A lysine on one of the target's strands stood out at this site, because the starting nanobody's CDR3 loop hydrogen-bonded to it repeatedly through its own backbone. The target was a DUF3310 domain-containing protein from a Bacteroidota bacterium, possibly just one domain of it. All structures here were predicted, and every effect reflects a computed assessment of the interface rather than a measurement.

Target sequence: MNYDEFVTEEKAIEANHSDFFTAGKKLSDYILIVFNLRTGYKRHEWINEKGLSADVKNDVKEFLARLEESKQQA

Starting nanobody: QVQLVESGGGLVQAGGSLRLSCAASGYTSSIDVMGWYRQAPGKERELVAGIRLFDGRTYYADSVKGRFTISRDNAKNTVYLQMNSLKPEDTAVYYCAALPGDPDENDYWGQGTQVTVSS

In silico complex, binder last:
């Protein structure tokens, strides 16, 4: 997964859950993802996992699983 | 390797402000995120604020959102943390961090600067 695809998926999660991401809330309020332009996904750090709704958390965890798969394929 | 030099900590009364600085030097091209963590005695180190260097996306702990602002200067290797409306619970050692995206590279940490907020 390249950087443009990574940013696109971040934005897609926010768009798919617009009811949750209101009043200036962003995915970056809940999770920090370390992603290098050349080497791809490295790791994540939760900022506020408990603050995510179950539906948003499931989508984020599926995204993280795809990121982890891309790291192991390298 | 990367070296981090912090400044700006100190003692301040509640409601006051401080500005922390962190200058990075060395081979900084691998760094994806720069920011600040803090650790109070008996507590785990926590992220305070971060900035993703390629697009400027910012990250804030809930406890500081609206009061603290992370920014970078035109040199792109220096980040600042403007801390406004300080509270006694903000008292901690503040560490600058540089988070490389390279899987073989460990995170870089400054020496820490004490911030003490008196009531």

Numbering runs sequentially along each chain, not by an antibody scheme. Every swap was made in the binder, on the best design so far, which I call the working design.

## Mutant 1: Gly101Ala

Gly101Ala was expected to reduce affinity sharply. This CDR3 glycine lay lightly against target Val34, Asn36, Thr39, Gly40 and Lys42, between binder residues whose backbones bonded to that lysine. With alanine, the nanobody could not be placed reliably. Perhaps even a methyl group was too bulky, or the loop needed a backbone shape that glycine adopts more easily.

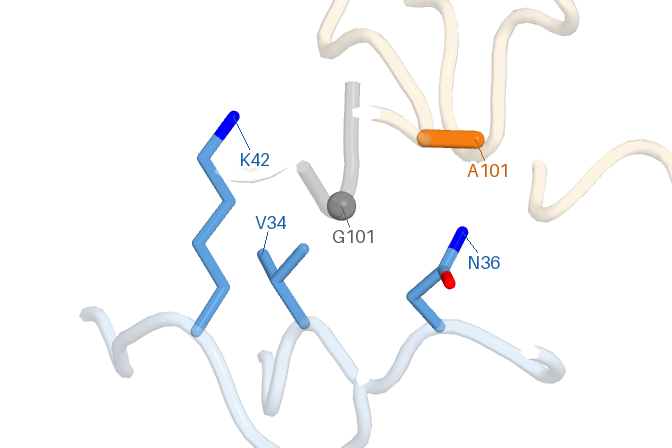
Gly101Ala, with the old side chain in gray, the new one in orange, and target Val34, Asn36 and Lys42 in blue. These views use one predicted model apiece and draw its polar contacts as dashes; the discussion ignores those that don't recur across predictions.

## Mutant 2: Leu99Thr, Gly101Asp, Asp107Trp

Combining Leu99Thr, Gly101Asp and Asp107Trp in CDR3 gave a large predicted loss. Leu99 had grazed target Leu32, Val34 and Arg43, while Asp107 had formed a salt bridge with that arginine. The mutant had no dependable binding mode. A more polar position 99, the missing glycine and the lost charge pair were all plausible causes.

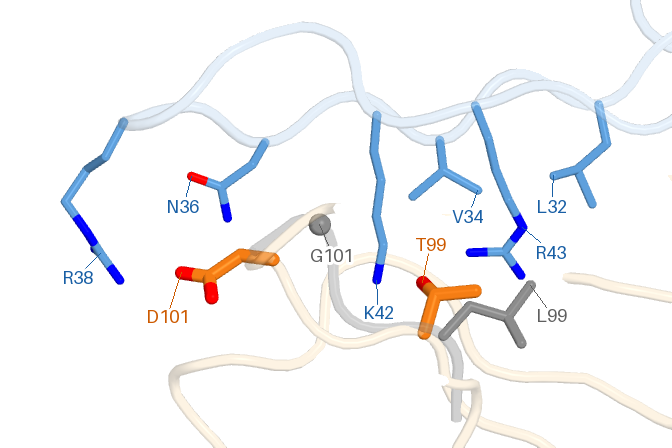
Gly101Asp and Leu99Thr laid onto the earlier design's pose, near target Leu32, Val34, Asn36, Arg38, Lys42 and Arg43.

## Mutant 3: Asp32Arg

In CDR1, Asp32Arg was predicted to be strongly deleterious. The aspartate had hydrogen-bonded to the backbone of target Phe35, and no trustworthy complex emerged without it. A short carboxylate can accept a hydrogen bond from a strand's backbone NH, a job that a long, positively charged donor probably could not take over.

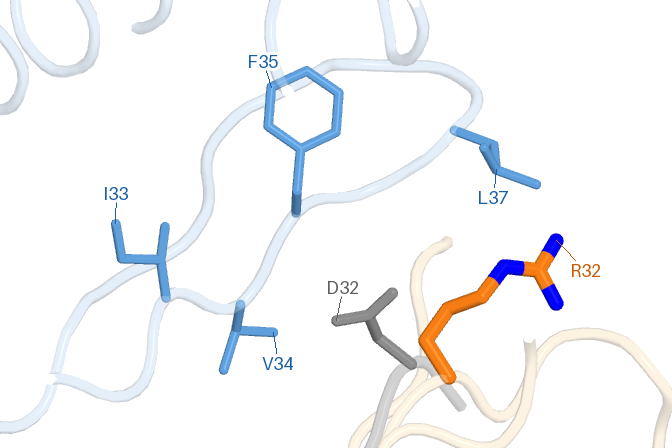
Asp32Arg beside target Ile33, Val34, Phe35 and Leu37.

## Mutant 4: Leu99Glu

Leu99Glu was far inferior to the working design by the score. The leucine had only brushed target Leu32, Val34 and Arg43, yet the mutant's placement became uncertain. Although glutamate might in principle pair with the arginine, the cost of holding a charge beside the hydrophobic residues may have mattered more.

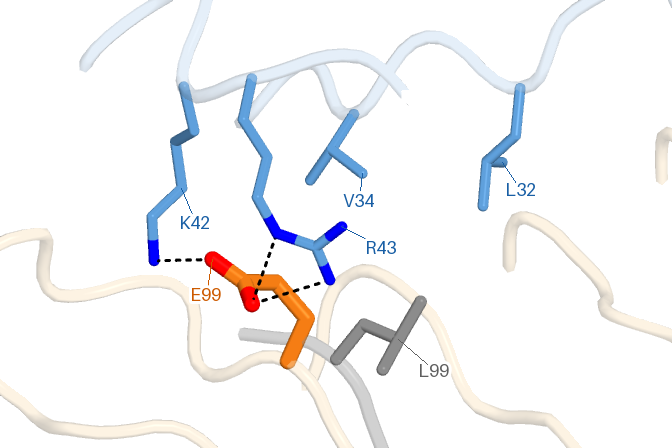
Leu99Glu with target Leu32, Val34, Lys42 and Arg43.

## Mutant 5: Arg52Leu

The CDR2 swap Arg52Leu was computed to be highly unfavorable. Arg52 had made a salt bridge with Glu10 on a target helix. Leucine offers neither the charge nor any side-chain hydrogen bond, which may be why no convincing arrangement of the two proteins was found.

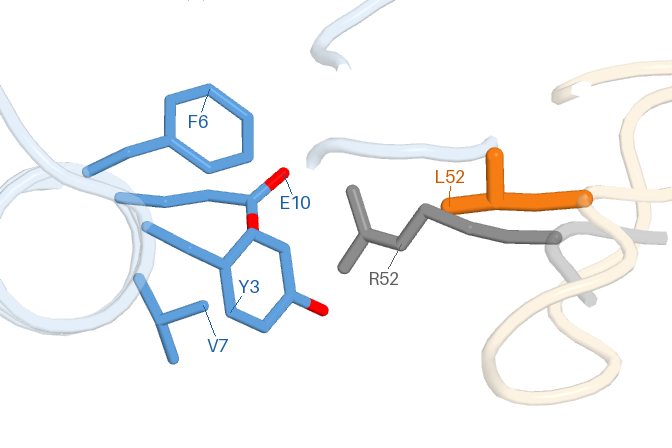
Arg52Leu facing target Tyr3, Phe6, Val7 and Glu10.

## Mutant 6: Tyr59Asn, Gly101Asp, Pro103Trp

A large predicted loss followed from Tyr59Asn, Gly101Asp and Pro103Trp together. Tyr59 in CDR2 had rested against target Ser28, Ile31, Leu32 and Ile47, and Pro103 in CDR3 against target Thr39. The swaps removed packing surface from one loop and added charge and bulk to the other. The resulting model was too uncertain to show which change mattered.

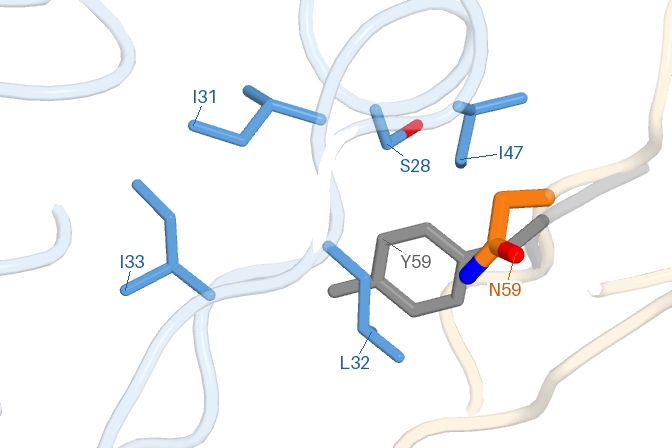
Tyr59Asn among target Ser28, Ile31, Leu32, Ile33 and Ile47.

## Mutant 7: Thr58His, Gly101Trp, Pro103Ser

Thr58His with Gly101Trp and Pro103Ser was expected to reduce affinity greatly, and left no reliable complex. Thr58 in CDR2 had bonded to target Ser28 through its backbone, which histidine could in principle also do. I would sooner suspect the tryptophan in the glycine's small space, or the loss of proline's stiffness, but these were not separated.

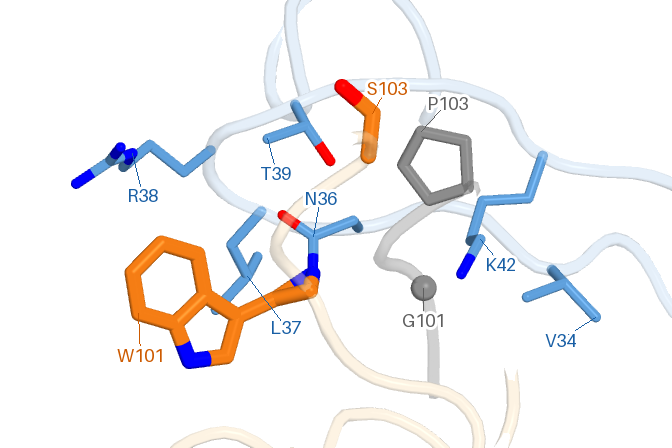
Gly101Trp and Pro103Ser near target Val34, Asn36, Leu37, Arg38, Thr39 and Lys42.

## Mutant 8: Phe54Asn, Leu99Glu, Gly101Glu

The set of Phe54Asn, Leu99Glu and Gly101Glu was predicted to be severely deleterious. Phe54 in CDR2 had made hydrophobic contact with target Leu37, a poor role for asparagine, and the mutant could not be positioned with confidence. Leu99Glu had already caused a large predicted loss alone, so this said little about the other swaps.

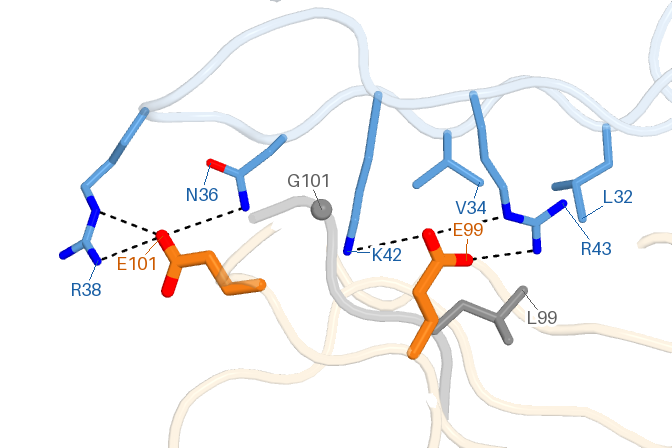
Gly101Glu and Leu99Glu with target Leu32, Val34, Asn36, Arg38, Lys42 and Arg43.

## Mutant 9: Tyr59Val

By the score, Tyr59Val was much inferior. The tyrosine had stretched across target Ser28, Ile31, Leu32 and Ile47, whereas valine yielded no settled interface. Being hydrophobic was apparently not enough here, since a short, branched side chain probably could not reach across that patch.

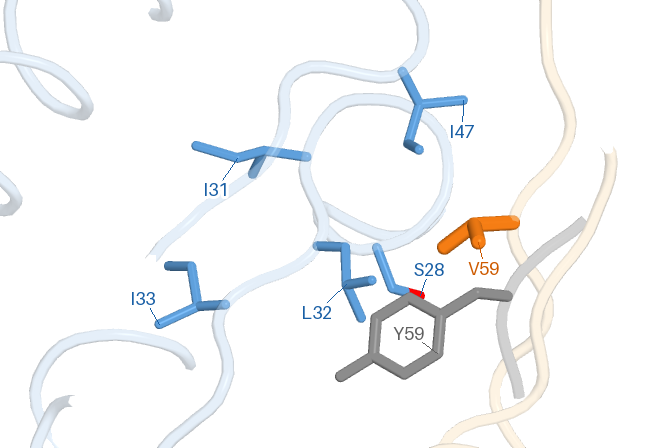
Tyr59Val next to target Ser28, Ile31, Leu32, Ile33 and Ile47.

## Mutant 10: Thr58Glu, Gly101Ser, Asp102Tyr

Together, Thr58Glu, Gly101Ser and Asp102Tyr were computed to be very unfavorable. The backbones of Thr58 and Asp102 had bonded to target Ser28 and Lys42, respectively, and the mutant gave no credible contacts to compare. Side-chain swaps need not break such bonds directly, so a distorted CDR3 after losing the glycine was one possible explanation.

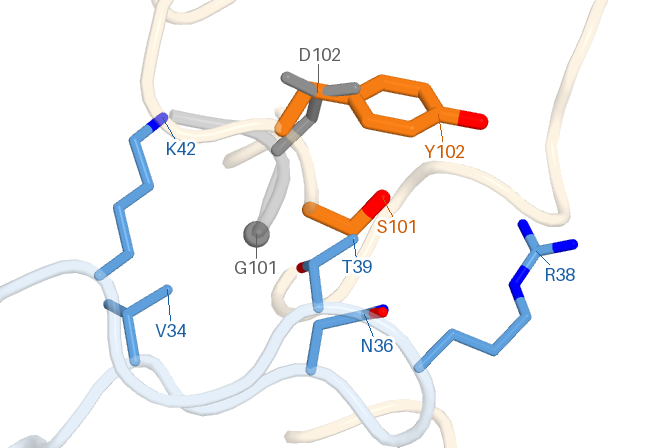
Asp102Tyr and Gly101Ser beside target Val34, Asn36, Arg38, Thr39 and Lys42.

## Mutant 11: Asp107Tyr

Asp107Tyr brought a large predicted loss. It removed the CDR3 salt bridge to target Arg43, and the nanobody's position became doubtful. An aromatic ring can stack against arginine, but that did not seem to replace the negative charge here. The starting sequence remained the working design.

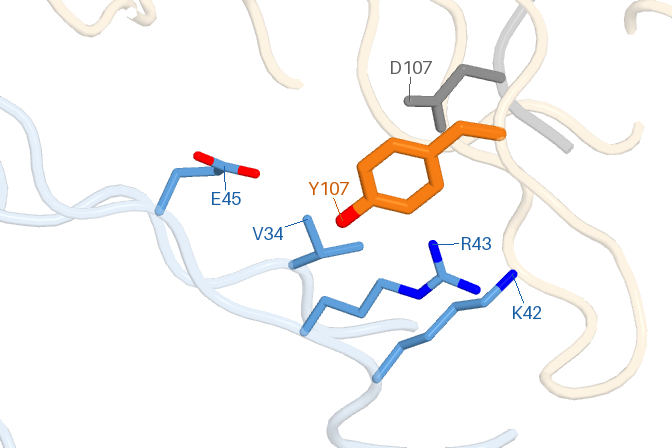
Asp107Tyr with target Val34, Lys42, Arg43 and Glu45.

## Mutant 12: Val33Ile

Val33Ile in CDR1 was expected to enhance affinity and was carried forward. Valine had scarcely reached target Leu32, while isoleucine, one carbon larger, packed against it. The binder's framework Leu47 also gained contact with that leucine, although its Asp62 lost a hydrogen bond to target Asn48. A better-filled hydrophobic cluster likely outweighed that loss.

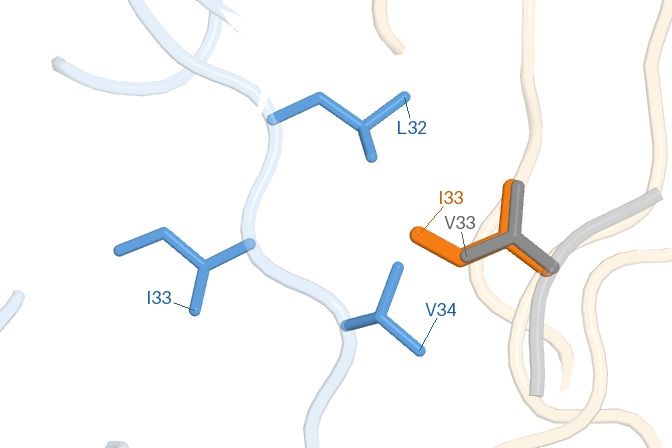
Val33Ile against target Leu32, Ile33 and Val34.

## Mutant 13: Asp107Tyr

Repeated on the new working design, Asp107Tyr was again predicted to be strongly deleterious. The salt bridge with target Arg43 was gone, and so was any well-defined complex. The added packing in CDR1 evidently could not compensate.

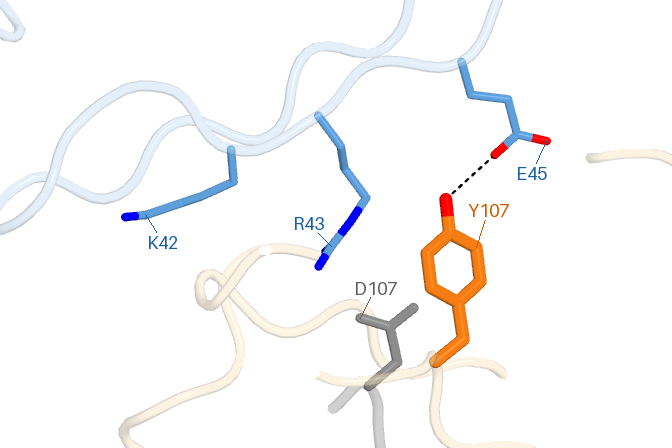
Asp107Tyr near target Lys42, Arg43 and Glu45.

## Mutant 14: Gly101Tyr

Gly101Tyr was computed to be highly unfavorable. The glycine had skimmed target Val34, Asn36, Thr39 and Lys42, and the tyrosine version found no reliable fit. Both a small and a large side chain had now fared badly as single swaps, suggesting that the loop needed glycine itself.

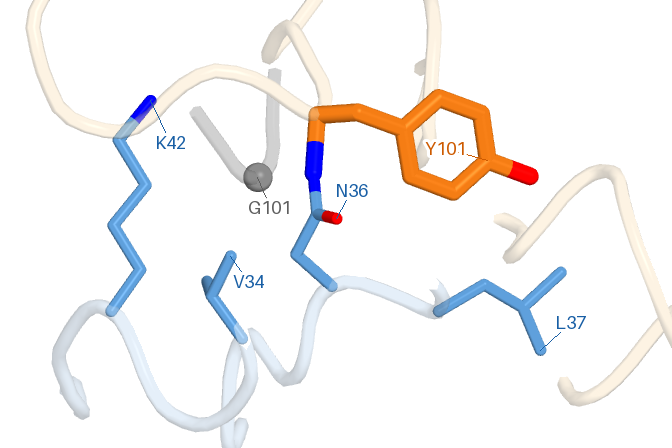
Gly101Tyr beside target Val34, Asn36, Leu37 and Lys42.

## Mutant 15: Ile33Ser, Arg57Ser, Asp102Val

The mutant carrying Ile33Ser, Arg57Ser and Asp102Val was far inferior by the score. Ile33 had packed against target Leu32, and Arg57 in CDR2 had paired with target Glu14 while leaning on target Ser28. In this working design, Asp102 also had a salt bridge to target Arg38 besides its backbone bond to Lys42. Packing and charge pairs were removed at once, and the uncertain model could not apportion the blame.

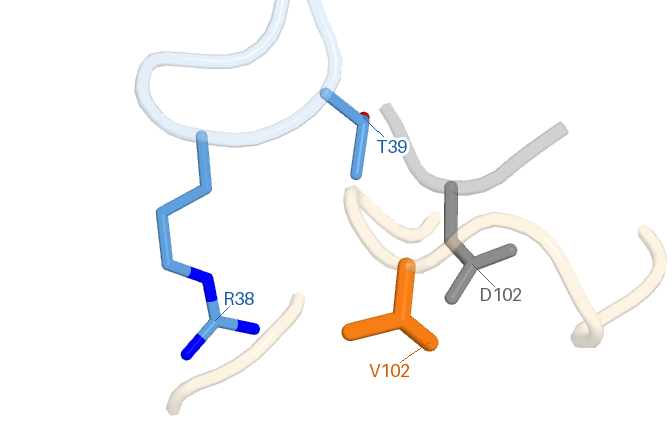
Asp102Val with target Arg38 and Thr39.

## Mutant 16: Ile33Val, Arg52Asn, Leu99Phe

Ile33Val, Arg52Asn and Leu99Phe produced a large predicted loss, this time with an interpretable complex. Val33 still met target Leu32, and Phe99 packed against target Val34 and Arg43. Asn52, however, had no stable partner, whereas arginine had engaged target Tyr3 and Glu10.

The binder also lost Arg57's salt bridge to target Glu14 and Thr58's bond to target Ser28. New contacts from Asp32 to target Asn36 and from Asp55 to target Tyr3 did not make up the difference. A loosened CDR2 would fit the Arg52Leu result, though Arg52Asn was not tested alone.

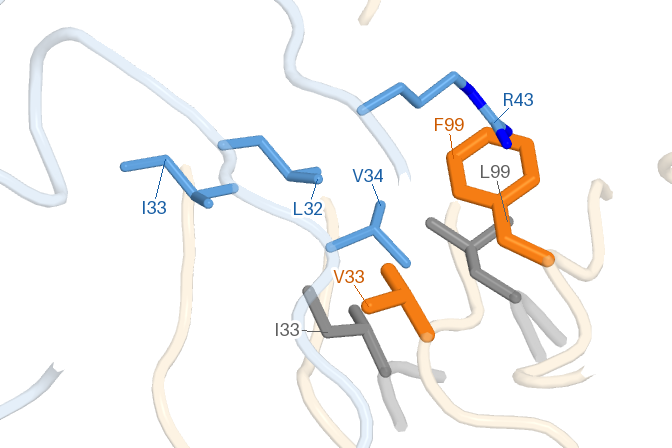
Ile33Val and Leu99Phe near target Leu32, Ile33, Val34 and Arg43.

## Mutant 17: Asp55Asn

Asp55Asn in CDR2 was predicted to be beneficial and joined Val33Ile in the working design. Aspartate had made only glancing contact with target Tyr3, but asparagine hydrogen-bonded to it. Binder Arg52 traded its salt bridge with target Glu10 for packing on that tyrosine and a bond to the backbone of target Ile33. Binder Arg57 left target Glu14 and Ser28 and paired with Glu10, while Asp32 gained packing on target Phe35. Removing a negative charge may have freed the nearby arginines to rearrange.

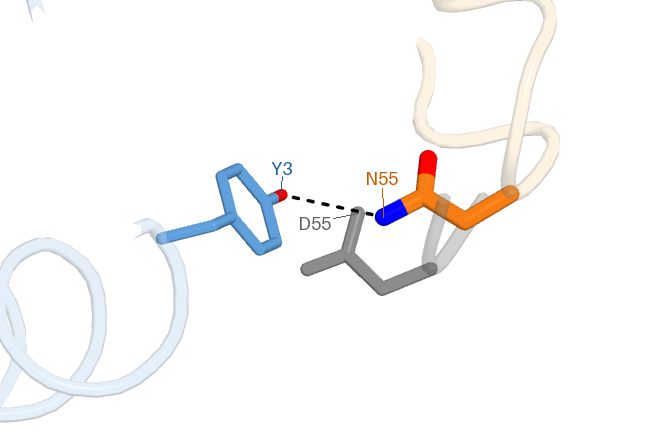
Asp55Asn next to target Tyr3.

## Mutant 18: Arg57Gln

Arg57Gln was predicted to be roughly neutral and was not kept. The salt bridge to target Glu10 gave way to faint contact with target Tyr3 and Ser28, and binder Arg52 stopped packing on that tyrosine. This charge pair seemed to contribute little overall, as is common when water competes for the charges.

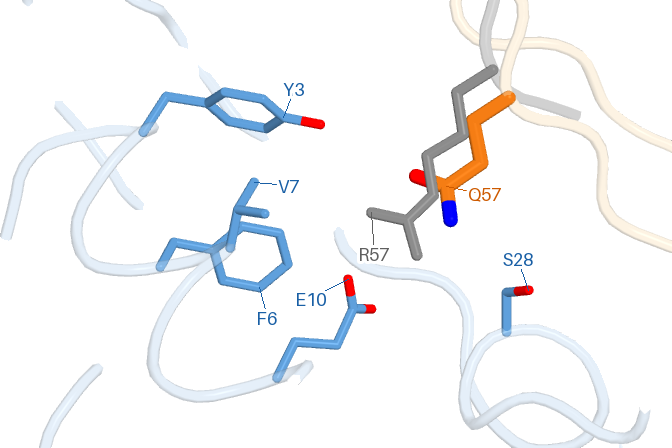
Arg57Gln among target Tyr3, Phe6, Val7, Glu10 and Ser28.

## Mutant 19: Ser30Gly, Arg57Gln, Tyr59Arg

Ser30Gly, Arg57Gln and Tyr59Arg together gave a predicted gain, and all were kept. Position 30 in CDR1 had no lasting target contact before or after. Gln57 replaced the salt bridge to target Glu10 with a hydrogen bond and rested on target Ser28. Arg59 preserved the tyrosine's packing on target Ser28, Leu32 and Ile47, though not Ile31.

The binder's backbone also gained hydrogen bonds, from Thr58 to target Ser28 and from Tyr60 to target Asp29 and Asn48. Arginine's long chain may have supplied the reach that valine lacked, but no single swap could be credited, and Arg57Gln alone had been neutral.

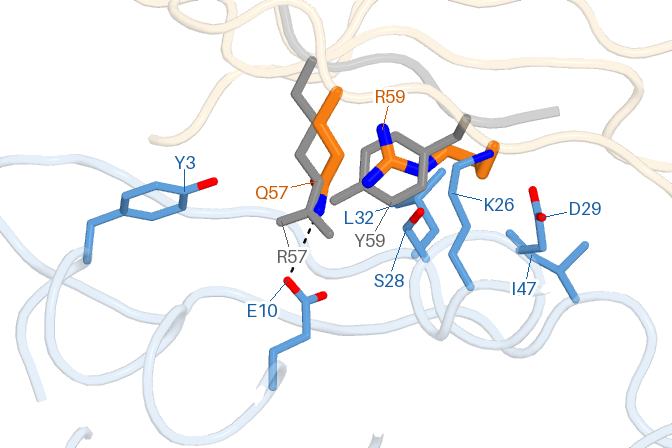
Tyr59Arg and Arg57Gln with target Tyr3, Glu10, Lys26, Ser28, Asp29, Leu32 and Ile47.

## The final design

Mutant 19 was the best overall and far superior to the start by the score, carrying Ser30Gly, Val33Ile, Asp55Asn, Arg57Gln and Tyr59Arg.

Final sequence: QVQLVESGGGLVQAGGSLRLSCAASGYTSGIDIMGWYRQAPGKERELVAGIRLFNGQTRYADSVKGRFTISRDNAKNTVYLQMNSLKPEDTAVYYCAALPGDPDENDYWGQGTQVTVSS

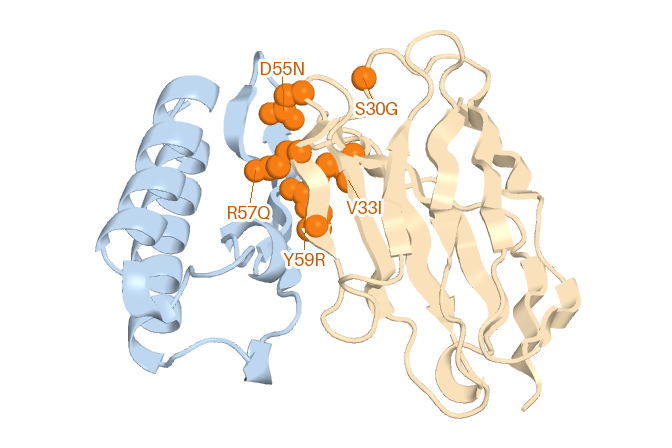
The whole final complex, with the target in pale blue, the binder in pale orange and the side chains that differ from the start as orange spheres.

In the binder's CDR3, the predictions favored the original residues: glycine at 101 amid the backbone bonds to target Lys42, hydrophobic leucine at 99, and aspartate at 107 opposite target Arg43. In CDR1, they favored aspartate at 32 for the backbone of target Phe35 and isoleucine at 33 against target Leu32.

In CDR2, they favored arginine at 52 and neutral asparagine at 55 around target Tyr3, with a side chain at 59 long enough to span target Ser28, Leu32 and Ile47. Position 57 accepted arginine or glutamine. The binder's Phe54 and framework Tyr37, Leu47, Asp62 and Lys65 also made contacts, but were never tested individually.

The swaps to avoid, by these predictions, were a side chain at 101, an acid at 99, a short residue at 59, and replacement of the charged residues at 32, 52 or 107. Positions 99 and 101 deserved particular care, because their light contacts gave little warning of how sensitive they were.